# Shaping a minibinder for a VRR-NUC domain-containing protein

The starting design is a 79-residue helical minibinder against a VRR-NUC domain-containing protein.

Target: MNEEAVTSHVRLAYADIGPLWRNNVGVLKDQRGVPVRFGLANESANMNREIKSSDWIGITPVTAYLQSCGWVTLGVFTALEMKKTDWQFKPGDPHTDAQAKFHALVREAGGFAGFVTKPEDIHSIIRRG

Starting design: MKKKLTPEERKFLKKHLGNAEFFIKFFANALEESEDEENRKAGRQLRELAREIKKAPDDDEVKLKNVQKFTEIMMKLRS

Binder helices 1, 2 and 4 rest on a largely hydrophobic surface built around target strands. Helix 1 covers target L66, L74 and V76, helix 2 reaches W21, I57 and F77, and helix 4 lies along I59, P61 and V72 through G75.

All structures and binding effects here are predictions rather than measurements, and may be mistaken. Each trial makes substitutions in the template, the best binder so far.

## Trial 1: F22I+F26L+A30V+L64V

What follows from resizing hydrophobic side chains in helices 2 and 4?

Prediction: The modelled interface improves, and this becomes the template. The binder shifts, and previously unengaged positions make contact: I22 with target R37 and F38, V30 with target N23 and I57. L26 keeps target F77 and adds V34, while V64 gives up target L66. Broader packing by helix 2 probably helps, though no substitution is tested alone.

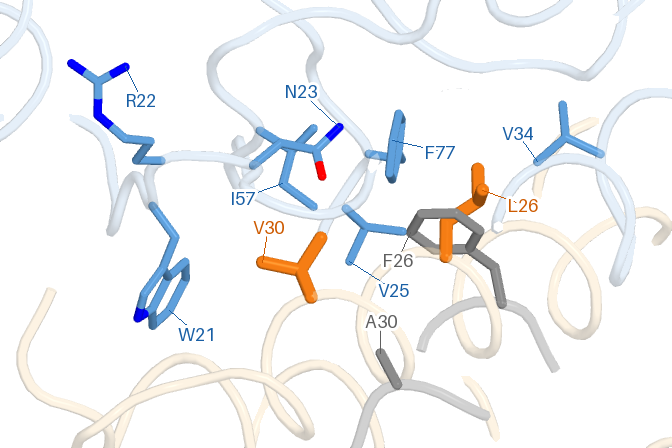
F26L and A30V near target N23, V34, I57 and F77, with old side chains gray, new ones orange and target residues blue. The close-ups each come from a single predicted structure, whose polar contacts are dashed; a bond that most other predictions lack is treated as absent in the text.

## Trial 2: T6S+R78L+S79V

How do substitutions near the chain ends fare?

Prediction: The modelled interface deteriorates sharply. Binder S79 rested against target P19, L20 and W21, whereas valine only grazes L20, and I22 loses target R37. Positions 6 and 78 contribute little before or after. These modest changes hardly explain so large a decline.

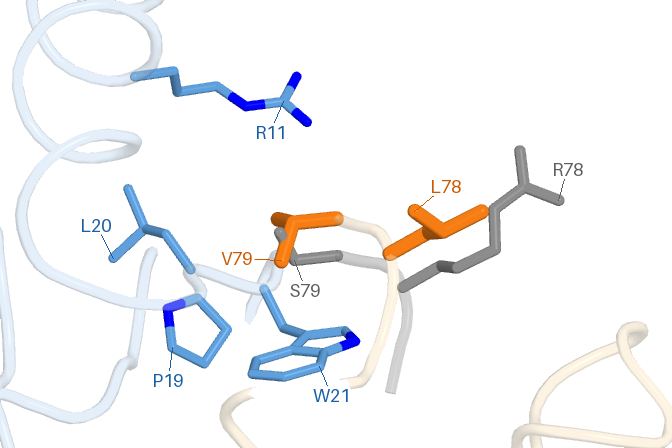
S79V and R78L beside target P19, L20 and W21.

## Trial 3: H16Y+I24V+M74A

What does a larger ring in helix 1 do alongside two smaller side chains elsewhere?

Prediction: The template is replaced, as the modelled interface improves. Binder H16 hydrogen-bonded to the backbone of target G75 and G110; Y16 bonds to that of G75 and F77 and adds packing on G75. Tyrosine plausibly suits a strand offering both nonpolar surface and exposed backbone. A74 keeps target I59 but releases W21, and position 24 stays outside the interface.

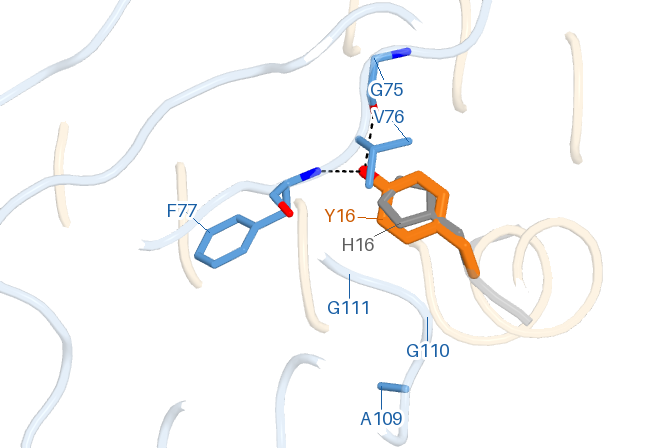
H16Y beside target G75, V76, F77 and G110.

## Trial 4: K2R+Y16L+L17F+T71Y

What happens when aromatic rings move to different positions?

Prediction: A steep deterioration in the modelled interface. Leucine at binder position 16 cannot make tyrosine's hydrogen bonds and contacts only target L74. Y71 touches more of the target than threonine did but drops the bond to its G75 backbone. F17 keeps target L74, and position 2 trades target W71 for Y65. Lost backbone bonds may outweigh the added bulk.

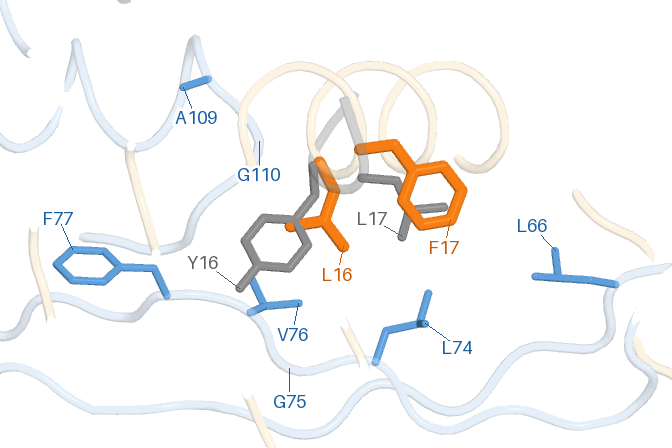
Y16L and L17F near target L74, G75, V76 and F77.

## Trial 5: L26V+V30E+V64Y

How does a shorter side chain and a new charge in helix 2 combine with a ring in helix 4?

Prediction: The modelled interface deteriorates greatly. In a shifted pose, binder V26 leaves target F77 for F38 and I57. E30 abandons target N23 and I57, perhaps because a carboxylate is costly to bury beside isoleucine. Y64 finds no partners beyond valine's.

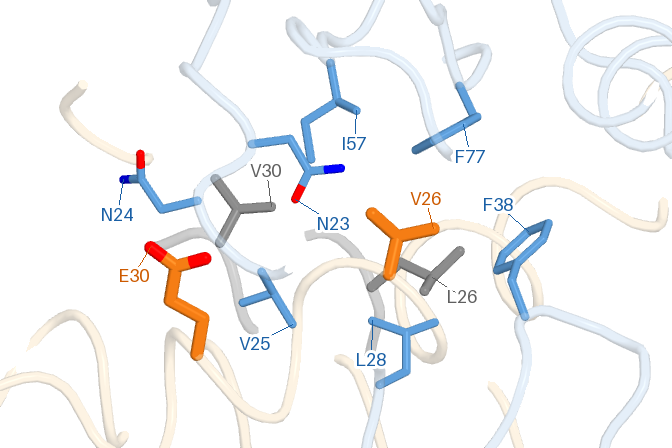
L26V and V30E near target N23, F38, I57 and F77.

## Trial 6: K15R+Y16W+F27A

What comes of enlarging two helix 1 residues while trimming one in helix 2?

Prediction: The result is a much poorer modelled interface. Binder R15 loses lysine's salt bridge to target E108, and W16 loses tyrosine's backbone bonds, touching only target L74. A27 gives up the ring's packing across target W21, I57, I59 and F77. The binder also moves, so the cause is hard to assign.

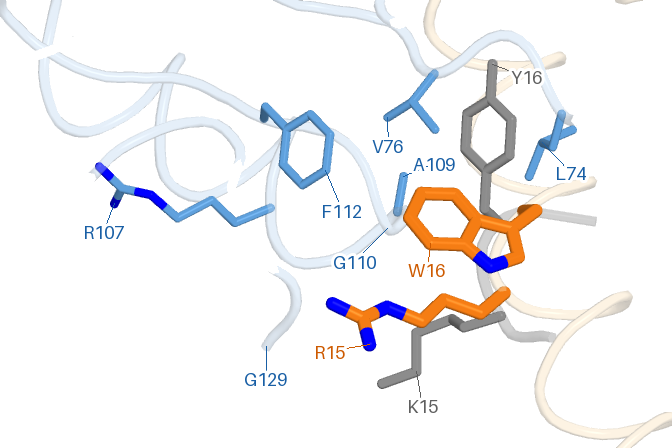
Y16W and K15R near target L74, V76, A109 and G110.

## Trial 7: K15P+F23Q+M75F

What is the effect of a proline in helix 1, an amide in helix 2 and a ring in helix 4?

Prediction: The modelled interface improves, giving a new template. Binder Q23 retains phenylalanine's contact with target F77 and A109 and hydrogen-bonds to both backbones, which may suit this partly polar site. F75 adds target G18 and I59 to methionine's P19 and P61. P15 exchanges the salt bridge with target E108 for packing on R128. As the binder shifts, its N-terminal loop engages target Q67, and Y16, without its backbone bonds, settles against target V62, L74, V76 and R128.

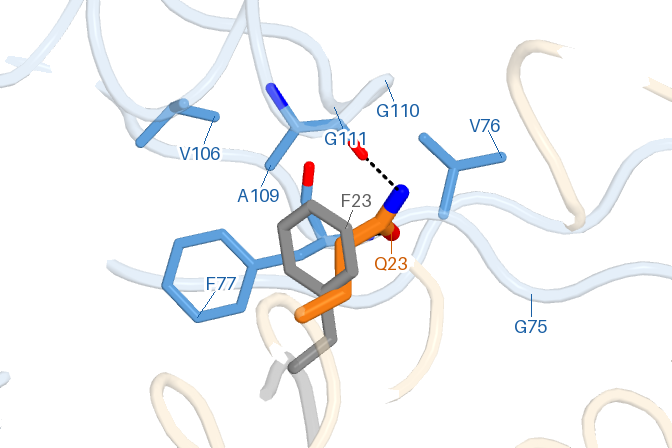
F23Q beside target F77, V106, A109 and G110.

## Trial 8: Y16M+L26F+F27A

How does the design respond to removing two rings and adding one?

Prediction: The modelled interface deteriorates. Binder M16 keeps most of tyrosine's partners but loses target R128. F26 swaps target L105 for L28 and F102, while A27 retains only target F77. The new ring apparently fails to offset reduced packing elsewhere, including lost contact with target Q67.

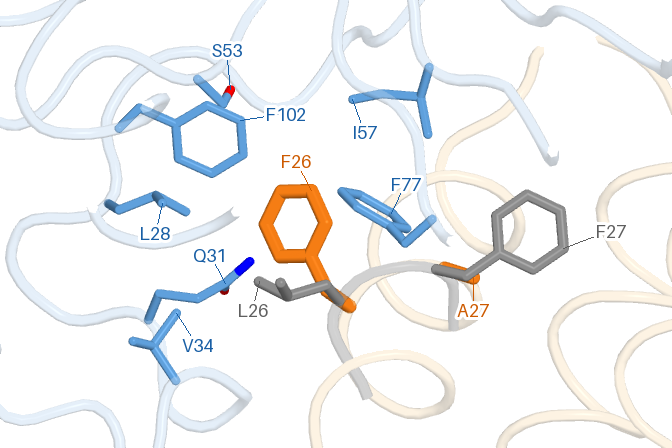
L26F and F27A near target L28, I57, F77 and F102.

## Trial 9: F12Y+L13F+P15W+T71F

What do four larger, aromatic side chains bring?

Prediction: A severe deterioration, with no reliable placement of the binder. In the template, these positions meet target A64, L66, R128 and G75, respectively, and binder T71 supplies a hydrogen bond that phenylalanine's side chain cannot. Crowding is plausible, but the new contacts are unknown.

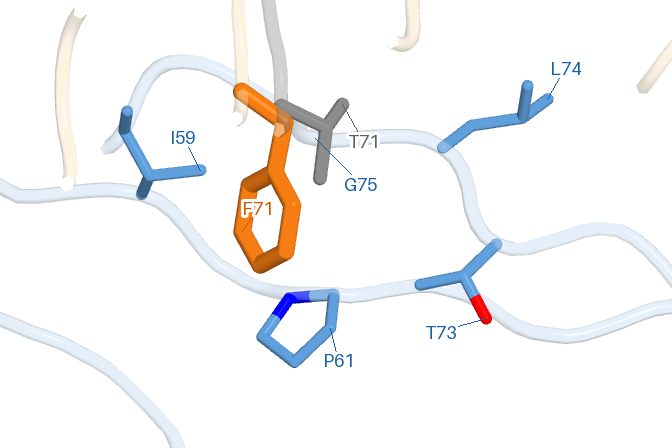
T71F with target I59, P61, T73, L74 and G75.

## Trial 10: K25E+L26F+T71N+F75M

What results from restoring two starting residues and altering two polar ones?

Prediction: This modelled interface deteriorates relative to the template. Binder N71 stays against target G75 but lacks threonine's bond to it. M75 loses target G18, and F26 trades target L105 for L28 and V106. Position 25 loses only a glancing contact with target D30. A looser fit of helix 4 may contribute.

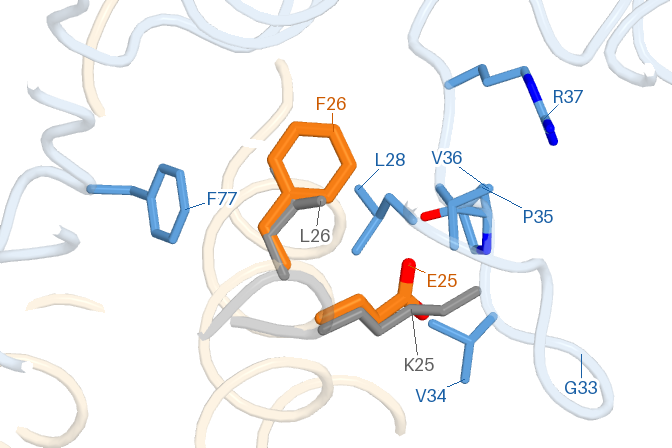
L26F and K25E near target L28, V34, R37 and F77.

## Trial 11: K3E+L26E+N39D

How do three acidic substitutions affect the complex?

Prediction: They make the modelled interface deteriorate. Binder E26 gains a hydrogen bond to the backbone of target L40, and D39 gains one to target W21. However, position 3 moves from target Q67 to S68, and binder K4 and T6 also release Q67. Placing a charge beside target F77 and F102 may cost more than the new bonds repay.

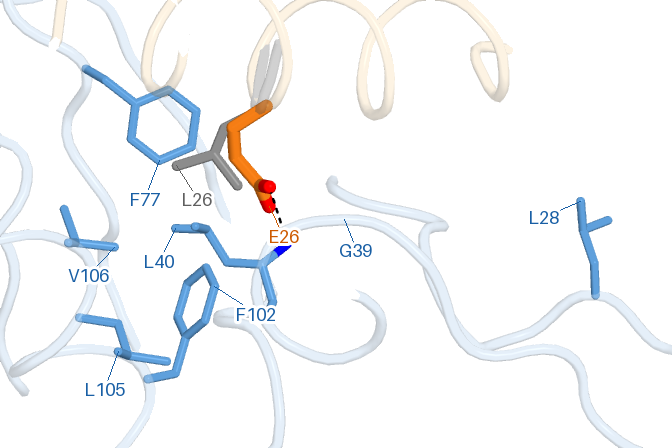
L26E among target G39, L40, F77 and F102.

## Trial 12: F27A+E33N+Q68L

What follows from removing a ring and a charge in helix 2 and an amide in helix 4?

Prediction: The modelled interface holds about level, and the template stays. Binder A27 again keeps only target F77, N33 loses the salt bridge to target K29, and L68 contacts target V72 as glutamine did. New contacts from binder L13 and T71 may compensate. Despite its extensive packing, F27 appears dispensable in this combination.

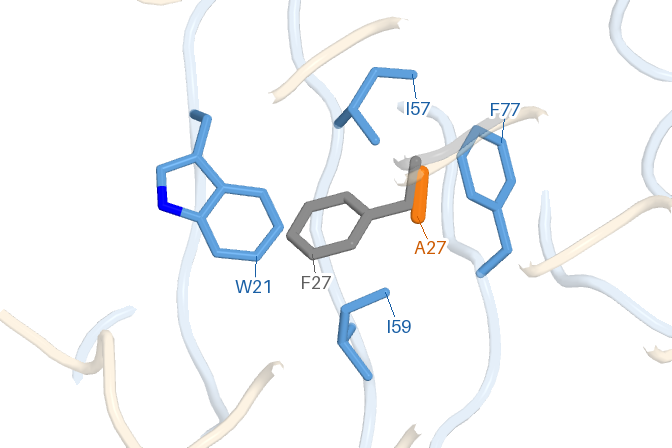
F27A beside target W21, I57, I59 and F77.

## Trial 13: K3R+L26I+E33K+F75Y

What happens when a charge reversal accompanies three conservative substitutions?

Prediction: The modelled interface deteriorates markedly. Binder K33 replaces a salt bridge to target K29 with a like charge. Y75 bonds to the backbone of target I17 but leaves G18 and I59. I26 loses target L105, and R3 loses target Q67. Repulsion and thinner packing could both matter.

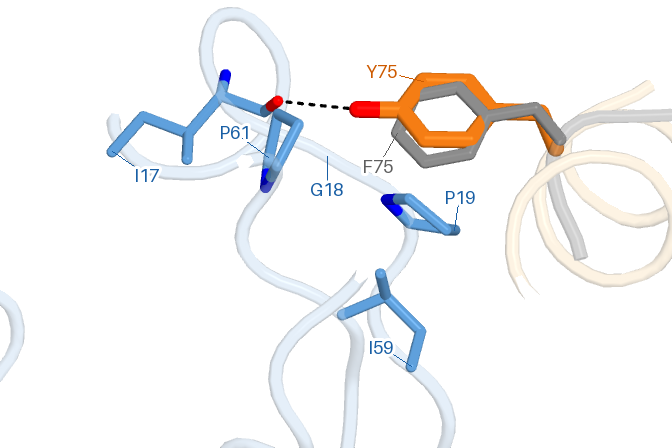
F75Y near target I17, G18, P19, I59 and P61.

## Trial 14: L5Q+P15A+N29G

How does a polar loop residue fare with two small helix residues?

Prediction: Deterioration of the modelled interface follows. Binder Q5 gains a bond to the backbone of target Y65 but forfeits leucine's packing on target L66 and S68. A15 leaves target R128, and G29 loses only faint contacts. Poorer coverage around target L66 and Q67 is a possible cause.

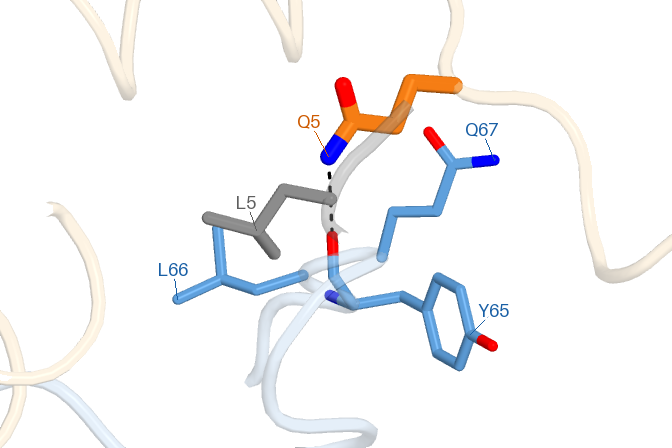
L5Q near target Y65, L66 and Q67, with the old binder overlaid on the new pose.

## Trial 15: L13Q+Q23R+F70M

What do an amide, a positive charge and a flexible side chain do across three helices?

Prediction: The modelled interface deteriorates drastically, leaving the binder's position uncertain. The substitutions replace binder L13 on target L66, F70 on target I59, and Q23 between target F77 and A109. Arginine may be too long for that site, and glutamine too polar to cover L66, but no dependable structure confirms either.

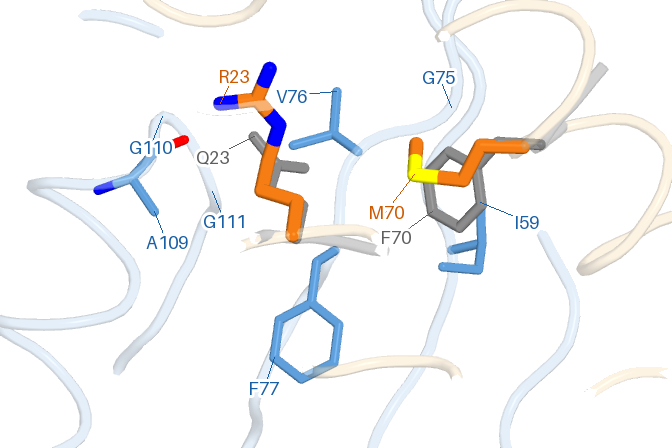
Q23R and F70M near target I59, F77 and A109, with the variant overlaid on the template's pose.

## Trial 16: N29Y+V30Q+N39Y+F75R

What comes of adding two tyrosines and making two hydrophobic positions polar?

Prediction: The modelled interface suffers a large deterioration. The binder shifts, and R75 keeps none of phenylalanine's contacts. Q30 bonds to target N23 but leaves I57, while the tyrosines contribute little or no contact. Lost nonpolar packing is the likeliest explanation.

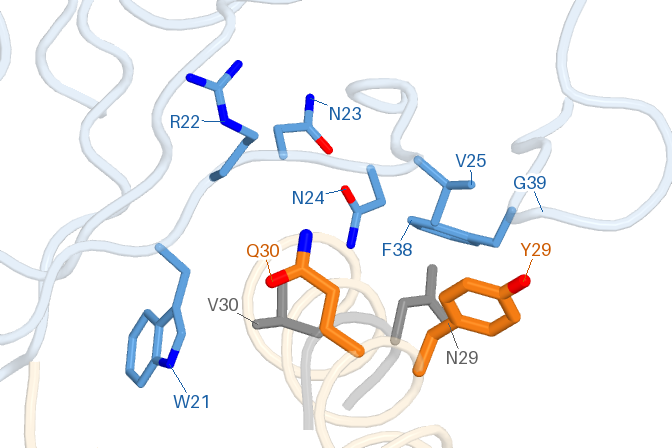
V30Q and N29Y near target N23, V25 and F38, with the old binder overlaid on the new pose.

## The final design

The best design comes from trial 7 and also carries the substitutions of trials 1 and 3. Its interface is confidently modelled and predicted to be far better than the starting one.

Final design: MKKKLTPEERKFLKPYLGNAEIQVKLFANVLEESEDEENRKAGRQLRELAREIKKAPDDDEVKVKNVQKFTEIAFKLRS

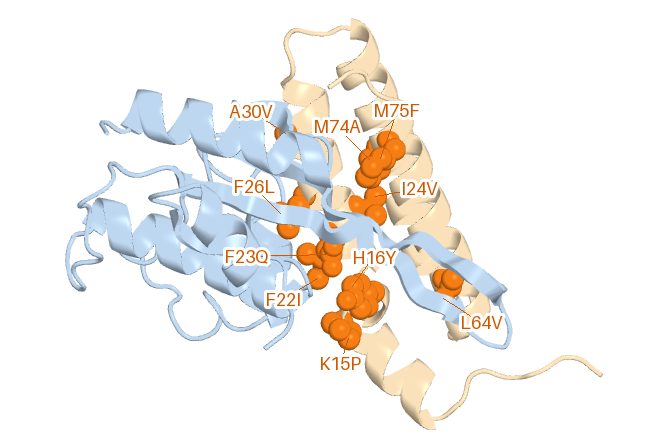
The final complex, with the target pale blue, the binder pale orange and side chains differing from the start as orange spheres.

## What this target wants

The predictions favor hydrophobic coverage with well-placed backbone hydrogen bonds, although grouped substitutions leave individual contributions uncertain. Helix 2 does best with aliphatic I22, L26 and V30 against target F38, F77 and I57, respectively, plus Q23 bonding to the backbone of target F77 and A109. Helix 4 favors a small hydroxyl side chain, T71, at target G75 and a nonpolar ring, F75, over target P19, I59 and P61. Binder Y16 suits target L74 and V76, while leucines 5 and 13 cover target L66.

The predictions argue against charges at binder positions 23, 26, 30 and 75, a positive residue facing target K29, aromatic bulk at binder position 71, and polar replacements over target L66. Extra hydrogen bonds do not reliably help when packing is lost elsewhere.